# Pairing a minibinder with a strand of Hcp

How do you grip a protein along a β-strand? Its backbone offers hydrogen bonds that water can also supply, so a partner must match their geometry while fitting around the neighboring side chains. That is the problem posed by Hcp, the tube protein of the type VI secretion system in Pseudomonadota. Nothing here has been assayed: the structures and all effects on binding are a model's predictions.

The target: MAVDIHLKIQSIPGESQNEGHKEEMEILAWSWGLTQSGTMHSGTGGGAGKVGIQDISFTKYTDNASPLLVLCACKGEHLPEVILSVRKAAGTSPIDYYTITLKDVLVSSYSTGGSGGEDRFTENFSLNFASFHIQYKIQDAAGNAKAGTEAKWNIPANKSV

The starting 90-residue binder: DRREELAREIERFFERMAPKYGDNATFFFIGLGPKGYISPTSFAKSRVPEFQREFDALLEELMRDPRFRGVLGLIRAIQELARRTLAQLQ

Predicted complex (target, then binder):
Amino acid sequence: MAVDIHLKIQSIPGESQNEGHKEEMEILAWSWGLTQSGTMHSGTGGGAGKVGIQDISFTKYTDNASPLLVLCACKGEHLPEVILSVRKAAGTSPIDYYTITLKDVLVSSYSTGGSGGEDRFTENFSLNFASFHIQYKIQDAAGNAKAGTEAKWNIPANKSV
Amino acid sequence: DRREELAREIERFFERMAPKYGDNATFFFIGLGPKGYISPTSFAKSRVPEFQREFDALLEELMRDPRFRGVLGLIRAIQELARRTLAQLQ
């Protein structure tokens, strides 16, 4: 069964053979979160909140990319761009319907450990980033991808871009 | 398909546990292949420890379910992933 979540980092190739995502990392799971500290009850400019954006975390099987992620984390290496792509797994017209593009990225953690019951090692890593761009695509009646909605944000500036 | 079944169980949990965009300002997202994306949930920051305990309990139960014997390592990795993210939201 093909893995339908890919992470592309130009300097850190993975092992994917999927058409359109060759040599990208195959991702088993990801998680992310954010908080908003503002209140709708404020009648003054001093009540404006700001968003707290967390690092995004990933789970994958250990592969060719793993040593490079470790080295990147050790060096604090700046990665200009990272792209998370989510594709619908099975259908008459597979599409990459959900994409997160991250800019000015650092590998902020890496961990690996044994897991019982499986032959393959898993690892978790996380990315810190300066900005994100989320894009969602709609699949039309013919199965073709078309533009949906999007959000862009610059974290140091605390504003939409 | 085991990962798809796992994702469905987690999605059902999120639907049970969180009123959608109620009186909360904390958002938590998780995505799993082949599902790829599971709906966000939101809750008050003070309830993050409760959510974490309930999610851990779900994952512990799933690790004992015969359907998921082949993906125990994945479930443990997801548990760690969620714990890290939820800790940062406190």
């Amino acid at each position: 069964m093909a893995v339908d979540i890919h992470l592309k980092i130009q300097s850190i190739p993975g092992e994917s053979q999927n058409e359109g995502h060759k040599e990208e990392m195959e991702i088993l799971a990801w998680s992310w979160g954010l908080t908003q500290s503002g209140t709708m009850h404020s009648g003054t400019g001093g009540g404006a909140g700001k968003v707290g954006i967390q690092d995004i975390s990933f789970t994958k099987y250990t592969d060719n990319a793993s040593p490079l992620l470790v080295l990147c984390a050790c060096k604090g290496e700046h990665l200009p761009e990272v792209i998370l792509s989510v594709r619908k797994a099975a259908g008459t017209s597979p599409i990459d319907y959900y994409t997160i593009t991250l800019k000015d990225v650092l590998v902020s953690s890496y961990s690996t450990g044994g897991s019982g019951g499986e032959d393959r090692f898993t690892e978790n890593f996380s990315l810190n980033f300066a900005s994100f761009h989320i894009q969602y695509k709609i699949q039309d009646a013919a199965g073709n991808a078309k533009a949906g909605t999007e959000a862009k944000w610059n974290i140091p500036a605390n504003k939409s871009v | 398909d085991r990962r798809e079944e796992l994702a469905r169980e987690i999605e059902r949990f999120f639907e049970r546990m969180a009123p959608k965009y109620g009186d909360n300002a904390t958002f938590f997202f998780i995505g799993l292949g082949p599902k790829g994306y599971i709906s966000p949930t939101s809750f008050a920051k003070s309830r993050v420890p409760e959510f974490q305990r309930e999610f851990d309990a779900l994952l512990e139960e799933l690790m004992r379910d015969p359907r998921f014997r082949g993906v125990l390592g994945l479930i443990r990795a997801i548990q760690e992933l969620a714990r890290r993210t939820l800790a940062q939201l406190q």

The binder's first strand pairs with the stretch of Hcp from Leu28 to Gln36, and its third helix lies across the adjoining sheet. Every change is made in the binder, and each trial is compared with the parent sequence, the best design so far.

## The paired strand and its neighboring helix

We begin with Phe27Leu/Phe29Leu, which is expected to reduce affinity sharply. In the parent sequence, Phe27 rests on Hcp's Leu34, and Phe29 on its Trp30 and Trp32. The variant cannot be placed reliably on the target, perhaps because leucines cover less of this hydrophobic surface.

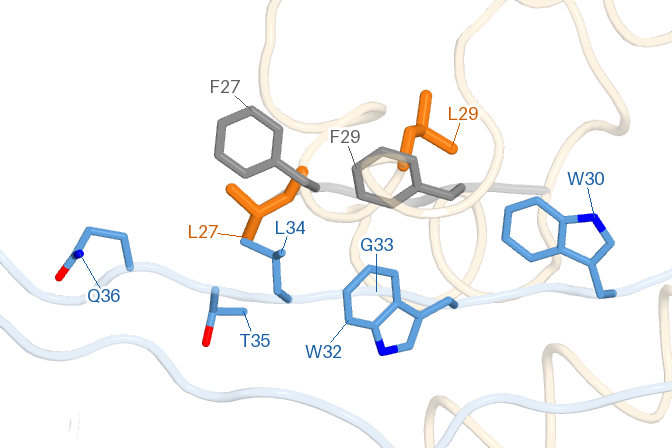
Phe27Leu/Phe29Leu overlaid on the parent pose near Hcp's Trp30, Trp32 and Leu34, with old side chains gray, new ones orange and target residues blue. Only one of the repeated predictions is pictured each time, with dashes for its possible hydrogen bonds; the text counts only contacts that most of the models share.

Next, Val71Ile/Ile78His is also expected to reduce affinity greatly. Val71 only grazes the target's Glu118, and Ile78 its Ala29, so the old contacts hardly explain why no convincing complex emerges. A polar histidine may disturb the helix's packing.

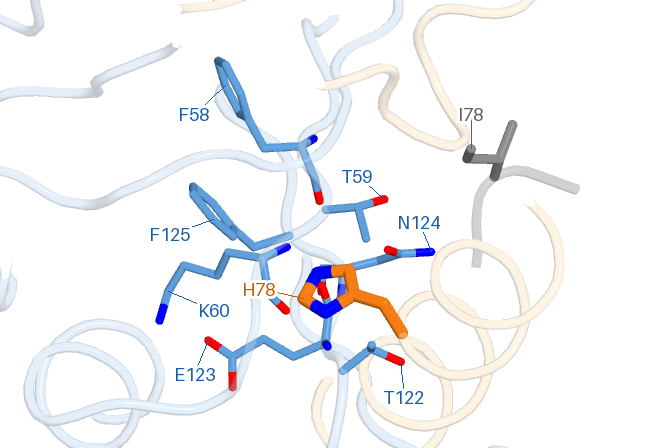
Ile78His overlaid on the parent pose near Hcp's Phe58, Thr59 and Asn124.

With Gly33Ile/Arg69Lys, predicted affinity is essentially unchanged. The new isoleucine keeps glycine's backbone bond to Hcp's Leu28 and adds packing against Ile5 and Leu28, while the binder's Leu81 loses the target's Ala29. Position 69 remains peripheral. We keep the parent sequence.

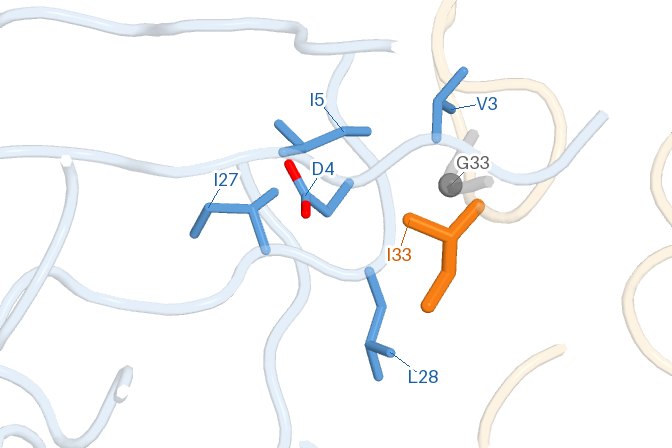
Gly33Ile beside Hcp's Val3, Ile5 and Leu28.

A large reduction in affinity is expected from Leu74Ala/Leu81Gln. Leu74 normally meets Hcp's Leu28, while Leu81 covers Ala29, Trp30, Ser31, Ser57 and Phe58. Shrinking one and making the other polar probably weakens the helix's hydrophobic face, and the binding mode becomes uncertain.

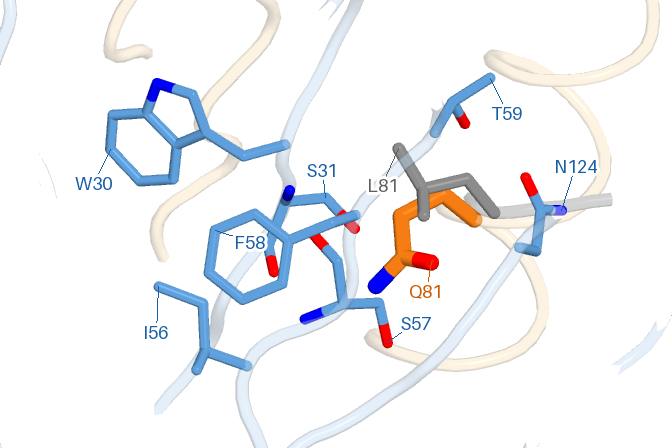
Leu81Gln overlaid on the parent pose near Hcp's Trp30, Ser31, Ser57 and Phe58.

Phe29Pro/Ala77Val is expected to reduce affinity severely. Phe29 pairs with the backbone of Hcp's Trp32, and Ala77 sits against Thr59 while bonding to Asn124. Proline lacks both an aromatic ring and an amide hydrogen, and valine may crowd the sheet; either could explain the absence of a dependable pose.

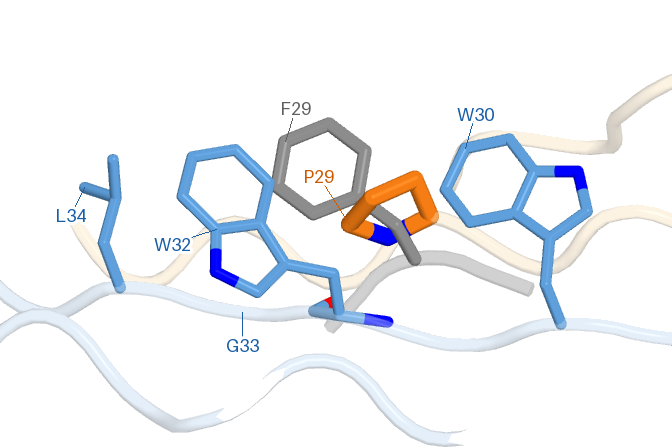
Phe29Pro beside Hcp's Trp30 and Trp32.

## The strand's ends and the rim

Ala25His/Gly33Ala is expected to leave affinity about the same. His25 retains the backbone bond to Hcp's Gln36, packs against that residue and hydrogen-bonds to Gly38. Ala33 adds packing on the target's Ile5 and Leu28. Extra contacts need not bring a net benefit, and the parent sequence stands.

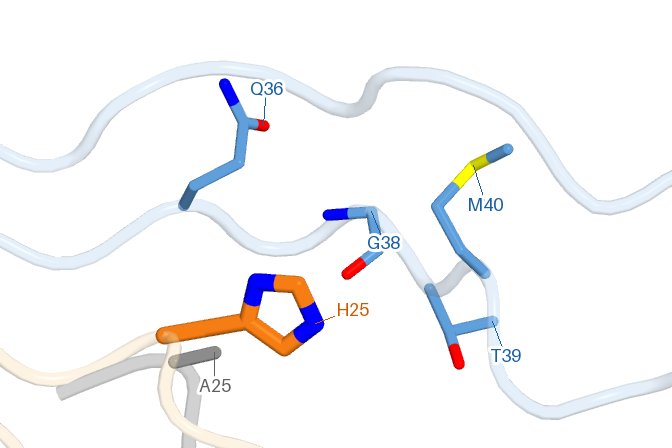
Ala25His beside Hcp's Gln36 and Gly38.

For Thr26Ser/Phe27Gln, we expect reduced affinity. Serine keeps little of threonine's contact with Hcp's Thr35, and glutamine preserves the backbone bond to Leu34 but no longer packs there. This suggests that strand pairing needs side-chain support.

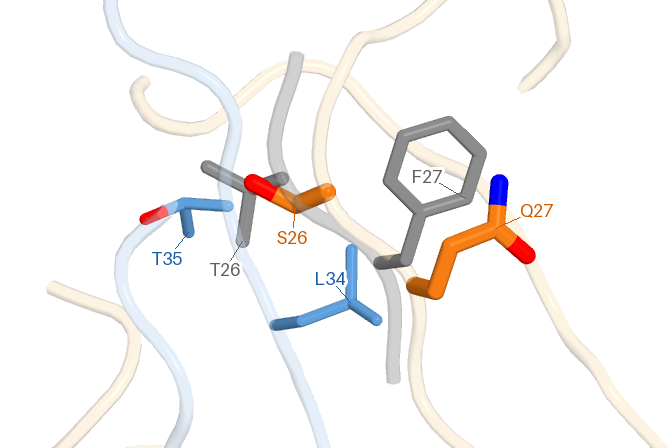
Thr26Ser/Phe27Gln beside Hcp's Leu34 and Thr35.

Tyr37Pro/Glu80Pro is expected to reduce affinity drastically. Tyr37, on the second strand, lies against Hcp's Trp30 and Tyr98, whereas Glu80 only brushes Asn124. No trustworthy complex is found, plausibly because an aromatic contact disappears and prolines interrupt both a strand and a helix.

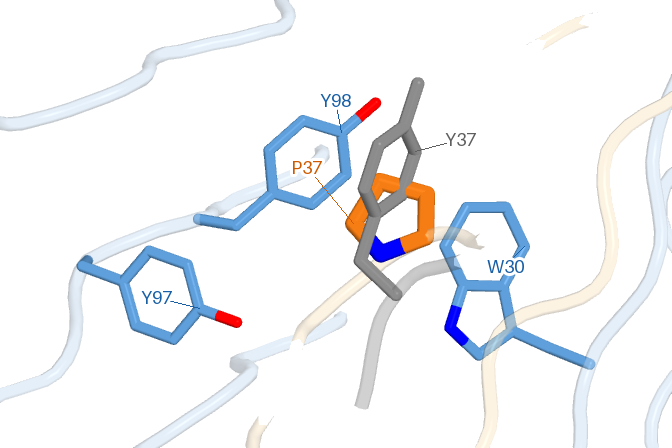
Tyr37Pro beside Hcp's Trp30, Tyr97 and Tyr98.

Little change in affinity is expected from Ala25Asp/Arg76Gly. Aspartate keeps the backbone bond to Hcp's Gln36, as histidine does, so that bond appears indifferent to these side chains. Position 76 gives up a faint contact, while the binder's Gly73 gains a bond to the target's Ser115. Neither change is kept.

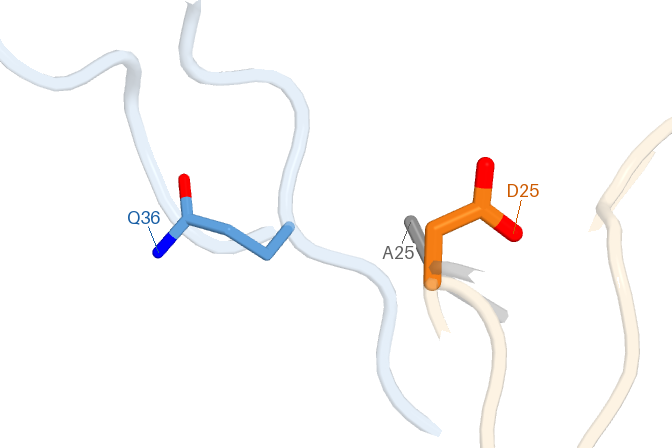
Ala25Asp beside Hcp's Gln36.

The pair Arg69Tyr/Leu89Gln is expected to reduce affinity. Position 69 loses only a glancing contact with Hcp's Gly117. Leu89, however, covers the target's Gly33, Leu34 and Gln54, and glutamine retains only Gln54, making this lost packing the likelier cause.

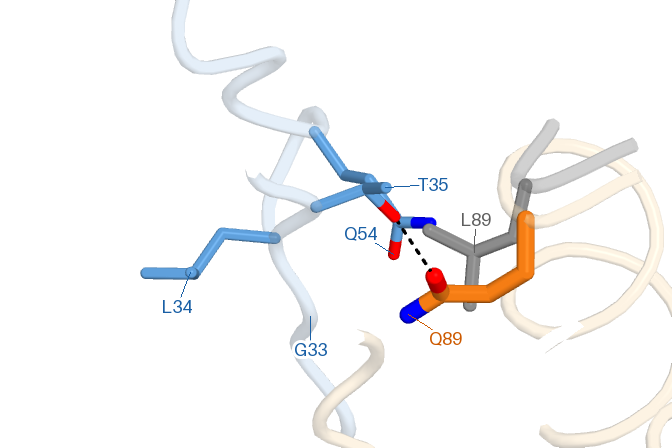
Leu89Gln near Hcp's Gly33, Leu34 and Gln54.

## Along the strand pairing

Ile30Glu/Gly33Ser brings a steep expected reduction in affinity, with no credible docked arrangement. Ile30 lightly touches Hcp's Trp30 and Ser31, and the binder's Gly33 bonds to Leu28. Since position 33 accommodates larger residues, suspicion falls on the charge introduced into the hydrophobic strand, although serine is not tested alone.

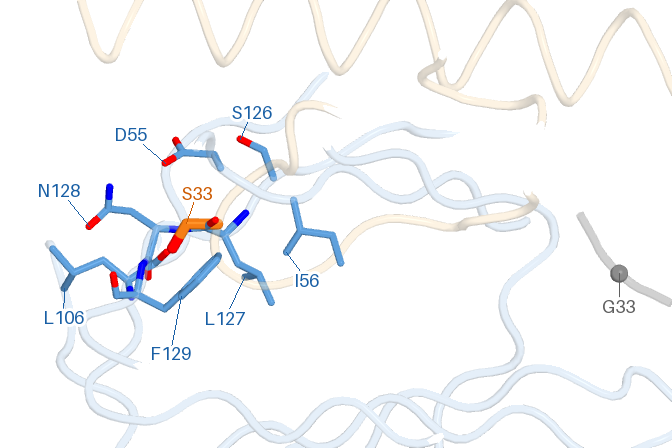
Gly33Ser overlaid on the parent pose, with Hcp's Asp55, Ile56, Ser126 and Asn128 drawn.

Phe27Val/Gly31Ala is expected to reduce affinity. Val27 loses hold of Hcp's Leu34, and Ala31 loses glycine's backbone bond to Trp30. The binder shifts, gaining a salt bridge from Arg76 to the target's Glu118 but surrendering its bond to Gln36 and packing on Trp32. The added methyl at position 31 may obstruct close pairing.

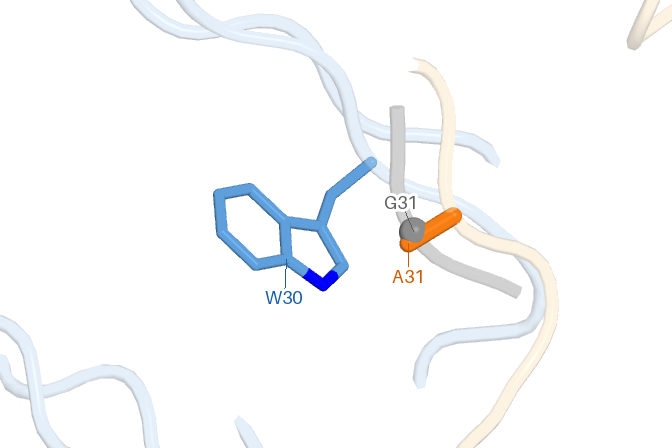
Gly31Ala beside Hcp's Trp30.

Reduced affinity is also the prediction for Phe29Gln/Gly36Glu. Gln29 gains hydrogen bonds to Hcp's Ser31 and Tyr98 but stops packing on Trp32. Glu36 trades glycine's bond to the target's Trp30 for contacts with Lys88 and Tyr97. The new contacts apparently cannot replace those around the tryptophans.

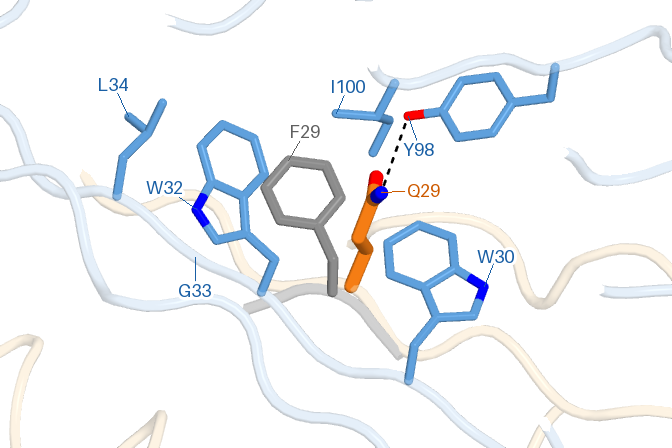
Phe29Gln among Hcp's Trp30, Trp32 and Tyr98.

With Phe28Trp/Leu74Asn, affinity is expected to fall a long way, and the pose is left unresolved. Phe28 only skims Hcp's Ser31, Trp32 and Gly33, where a larger ring may fit poorly. Asn74 again removes the leucine that meets the target's Leu28.

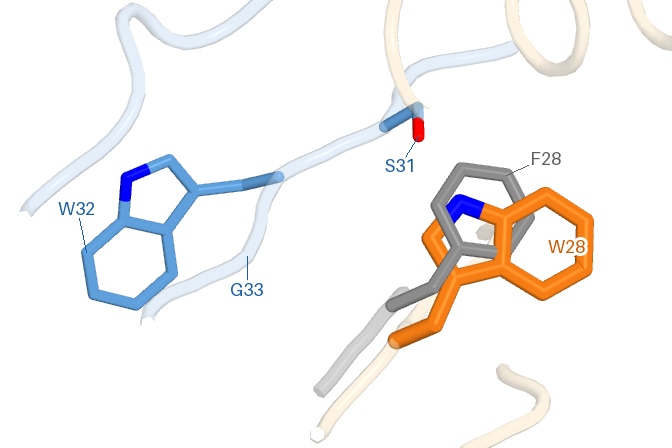
Phe28Trp beside Hcp's Ser31, Trp32 and Gly33.

Phe27Ile/Ala77Pro is expected to reduce affinity. Isoleucine preserves both the bond and the packing with Hcp's Leu34. Proline touches the target's Thr59 and Thr122 but loses alanine's bond to Asn124 and may strain the helix, so we cannot simply blame the missing ring.

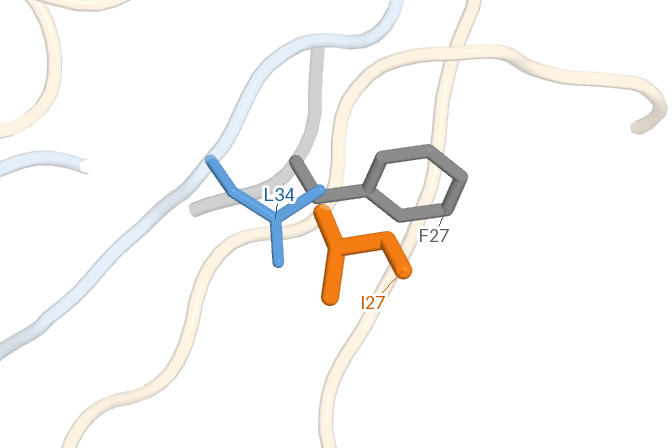
Phe27Ile beside Hcp's Leu34.

## The helix face and the loops

Pro34Gly/Leu81Met is expected to enhance affinity. Met81 covers the same five Hcp residues as leucine, while Gly34, like proline, barely reaches the target. Elsewhere, the binder's Arg3 and Thr85 gain packing on Hcp's Leu28 and Ser31, respectively, and Ala77 loses Thr59. A flexible hydrophobic side chain or a freer loop may improve the fit. Both changes enter the parent sequence.

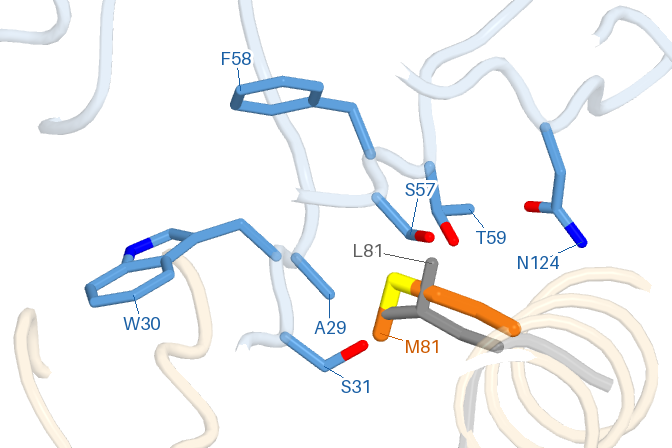
Leu81Met against Hcp's Ala29, Trp30, Ser31, Ser57 and Phe58.

On this background, Gly33Ala/Pro49Gly is expected to enhance affinity further. Ala33 keeps its backbone bond and packs on Hcp's Leu28, which the binder's Arg3 releases, and Gly34 now pairs with the target's Val3. Position 49 stays off the interface. Alanine brought no net gain alongside His25, so the benefit may depend on Gly34 or come from Gly49. We carry both changes forward.

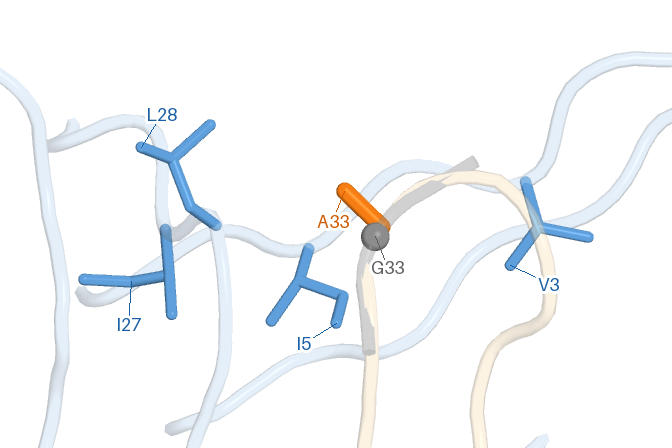
Gly33Ala beside Hcp's Val3, Ile5 and Leu28.

Enhanced affinity is expected from Asn24Gly/Val71Ile, and both changes are retained. Position 24 makes no lasting contact before or after, and Ile71 only grazes Hcp's Glu118 and now Tyr61. The effect may be indirect: the binder's Phe29 picks up packing on the target's Trp30, and Arg76 bonds to Ser115. Ile71 is evidently acceptable here, which points toward His78 as the trouble in their joint trial.

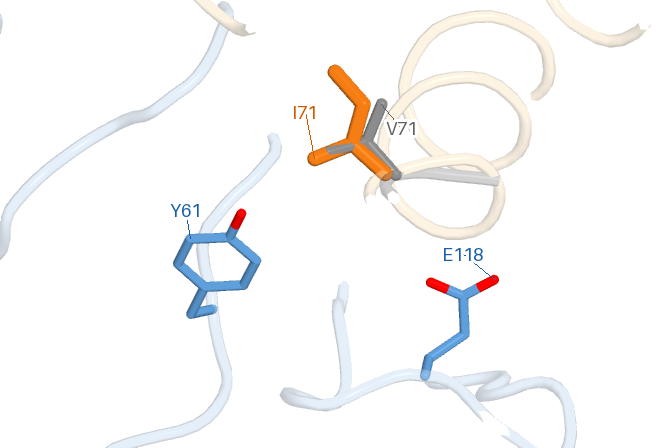
Val71Ile near Hcp's Tyr61 and Glu118.

## What Hcp wants from a binder

The best design overall combines Asn24Gly/Gly33Ala/Pro34Gly/Pro49Gly/Val71Ile/Leu81Met. Its interface is modelled with confidence, and it is expected to enhance affinity greatly over the start.

Its sequence: DRREELAREIERFFERMAPKYGDGATFFFIGLAGKGYISPTSFAKSRVGEFQREFDALLEELMRDPRFRGILGLIRAIQEMARRTLAQLQ

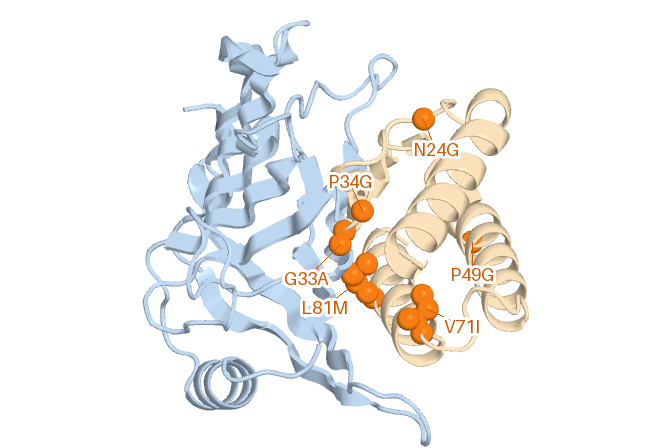
The final complex, with Hcp pale blue, the binder pale orange and side chains that differ from the start shown as orange spheres.

Because the changes come in pairs, individual preferences remain inferences. The predictions favor backbone pairing through binder positions 25, 27, 29, 31 and 33, extended to Hcp's Val3 by Gly34. They favor a large hydrophobic residue at 27 against the target's Leu34, aromatics at 29 and 37 beside its Trp30, glycine at 31 and alanine in the loop at 33.

On the helix, they favor a nonpolar face: Leu74 against Hcp's Leu28, a small Ala77, Ile78 against its Ala29, Met81 across the sheet and Leu89 against its Leu34. Position 25 tolerates varied side chains. What the predictions discourage is proline within the strands or the binding helix, charge in the middle of the paired strand, and trading hydrophobic packing for polar contacts.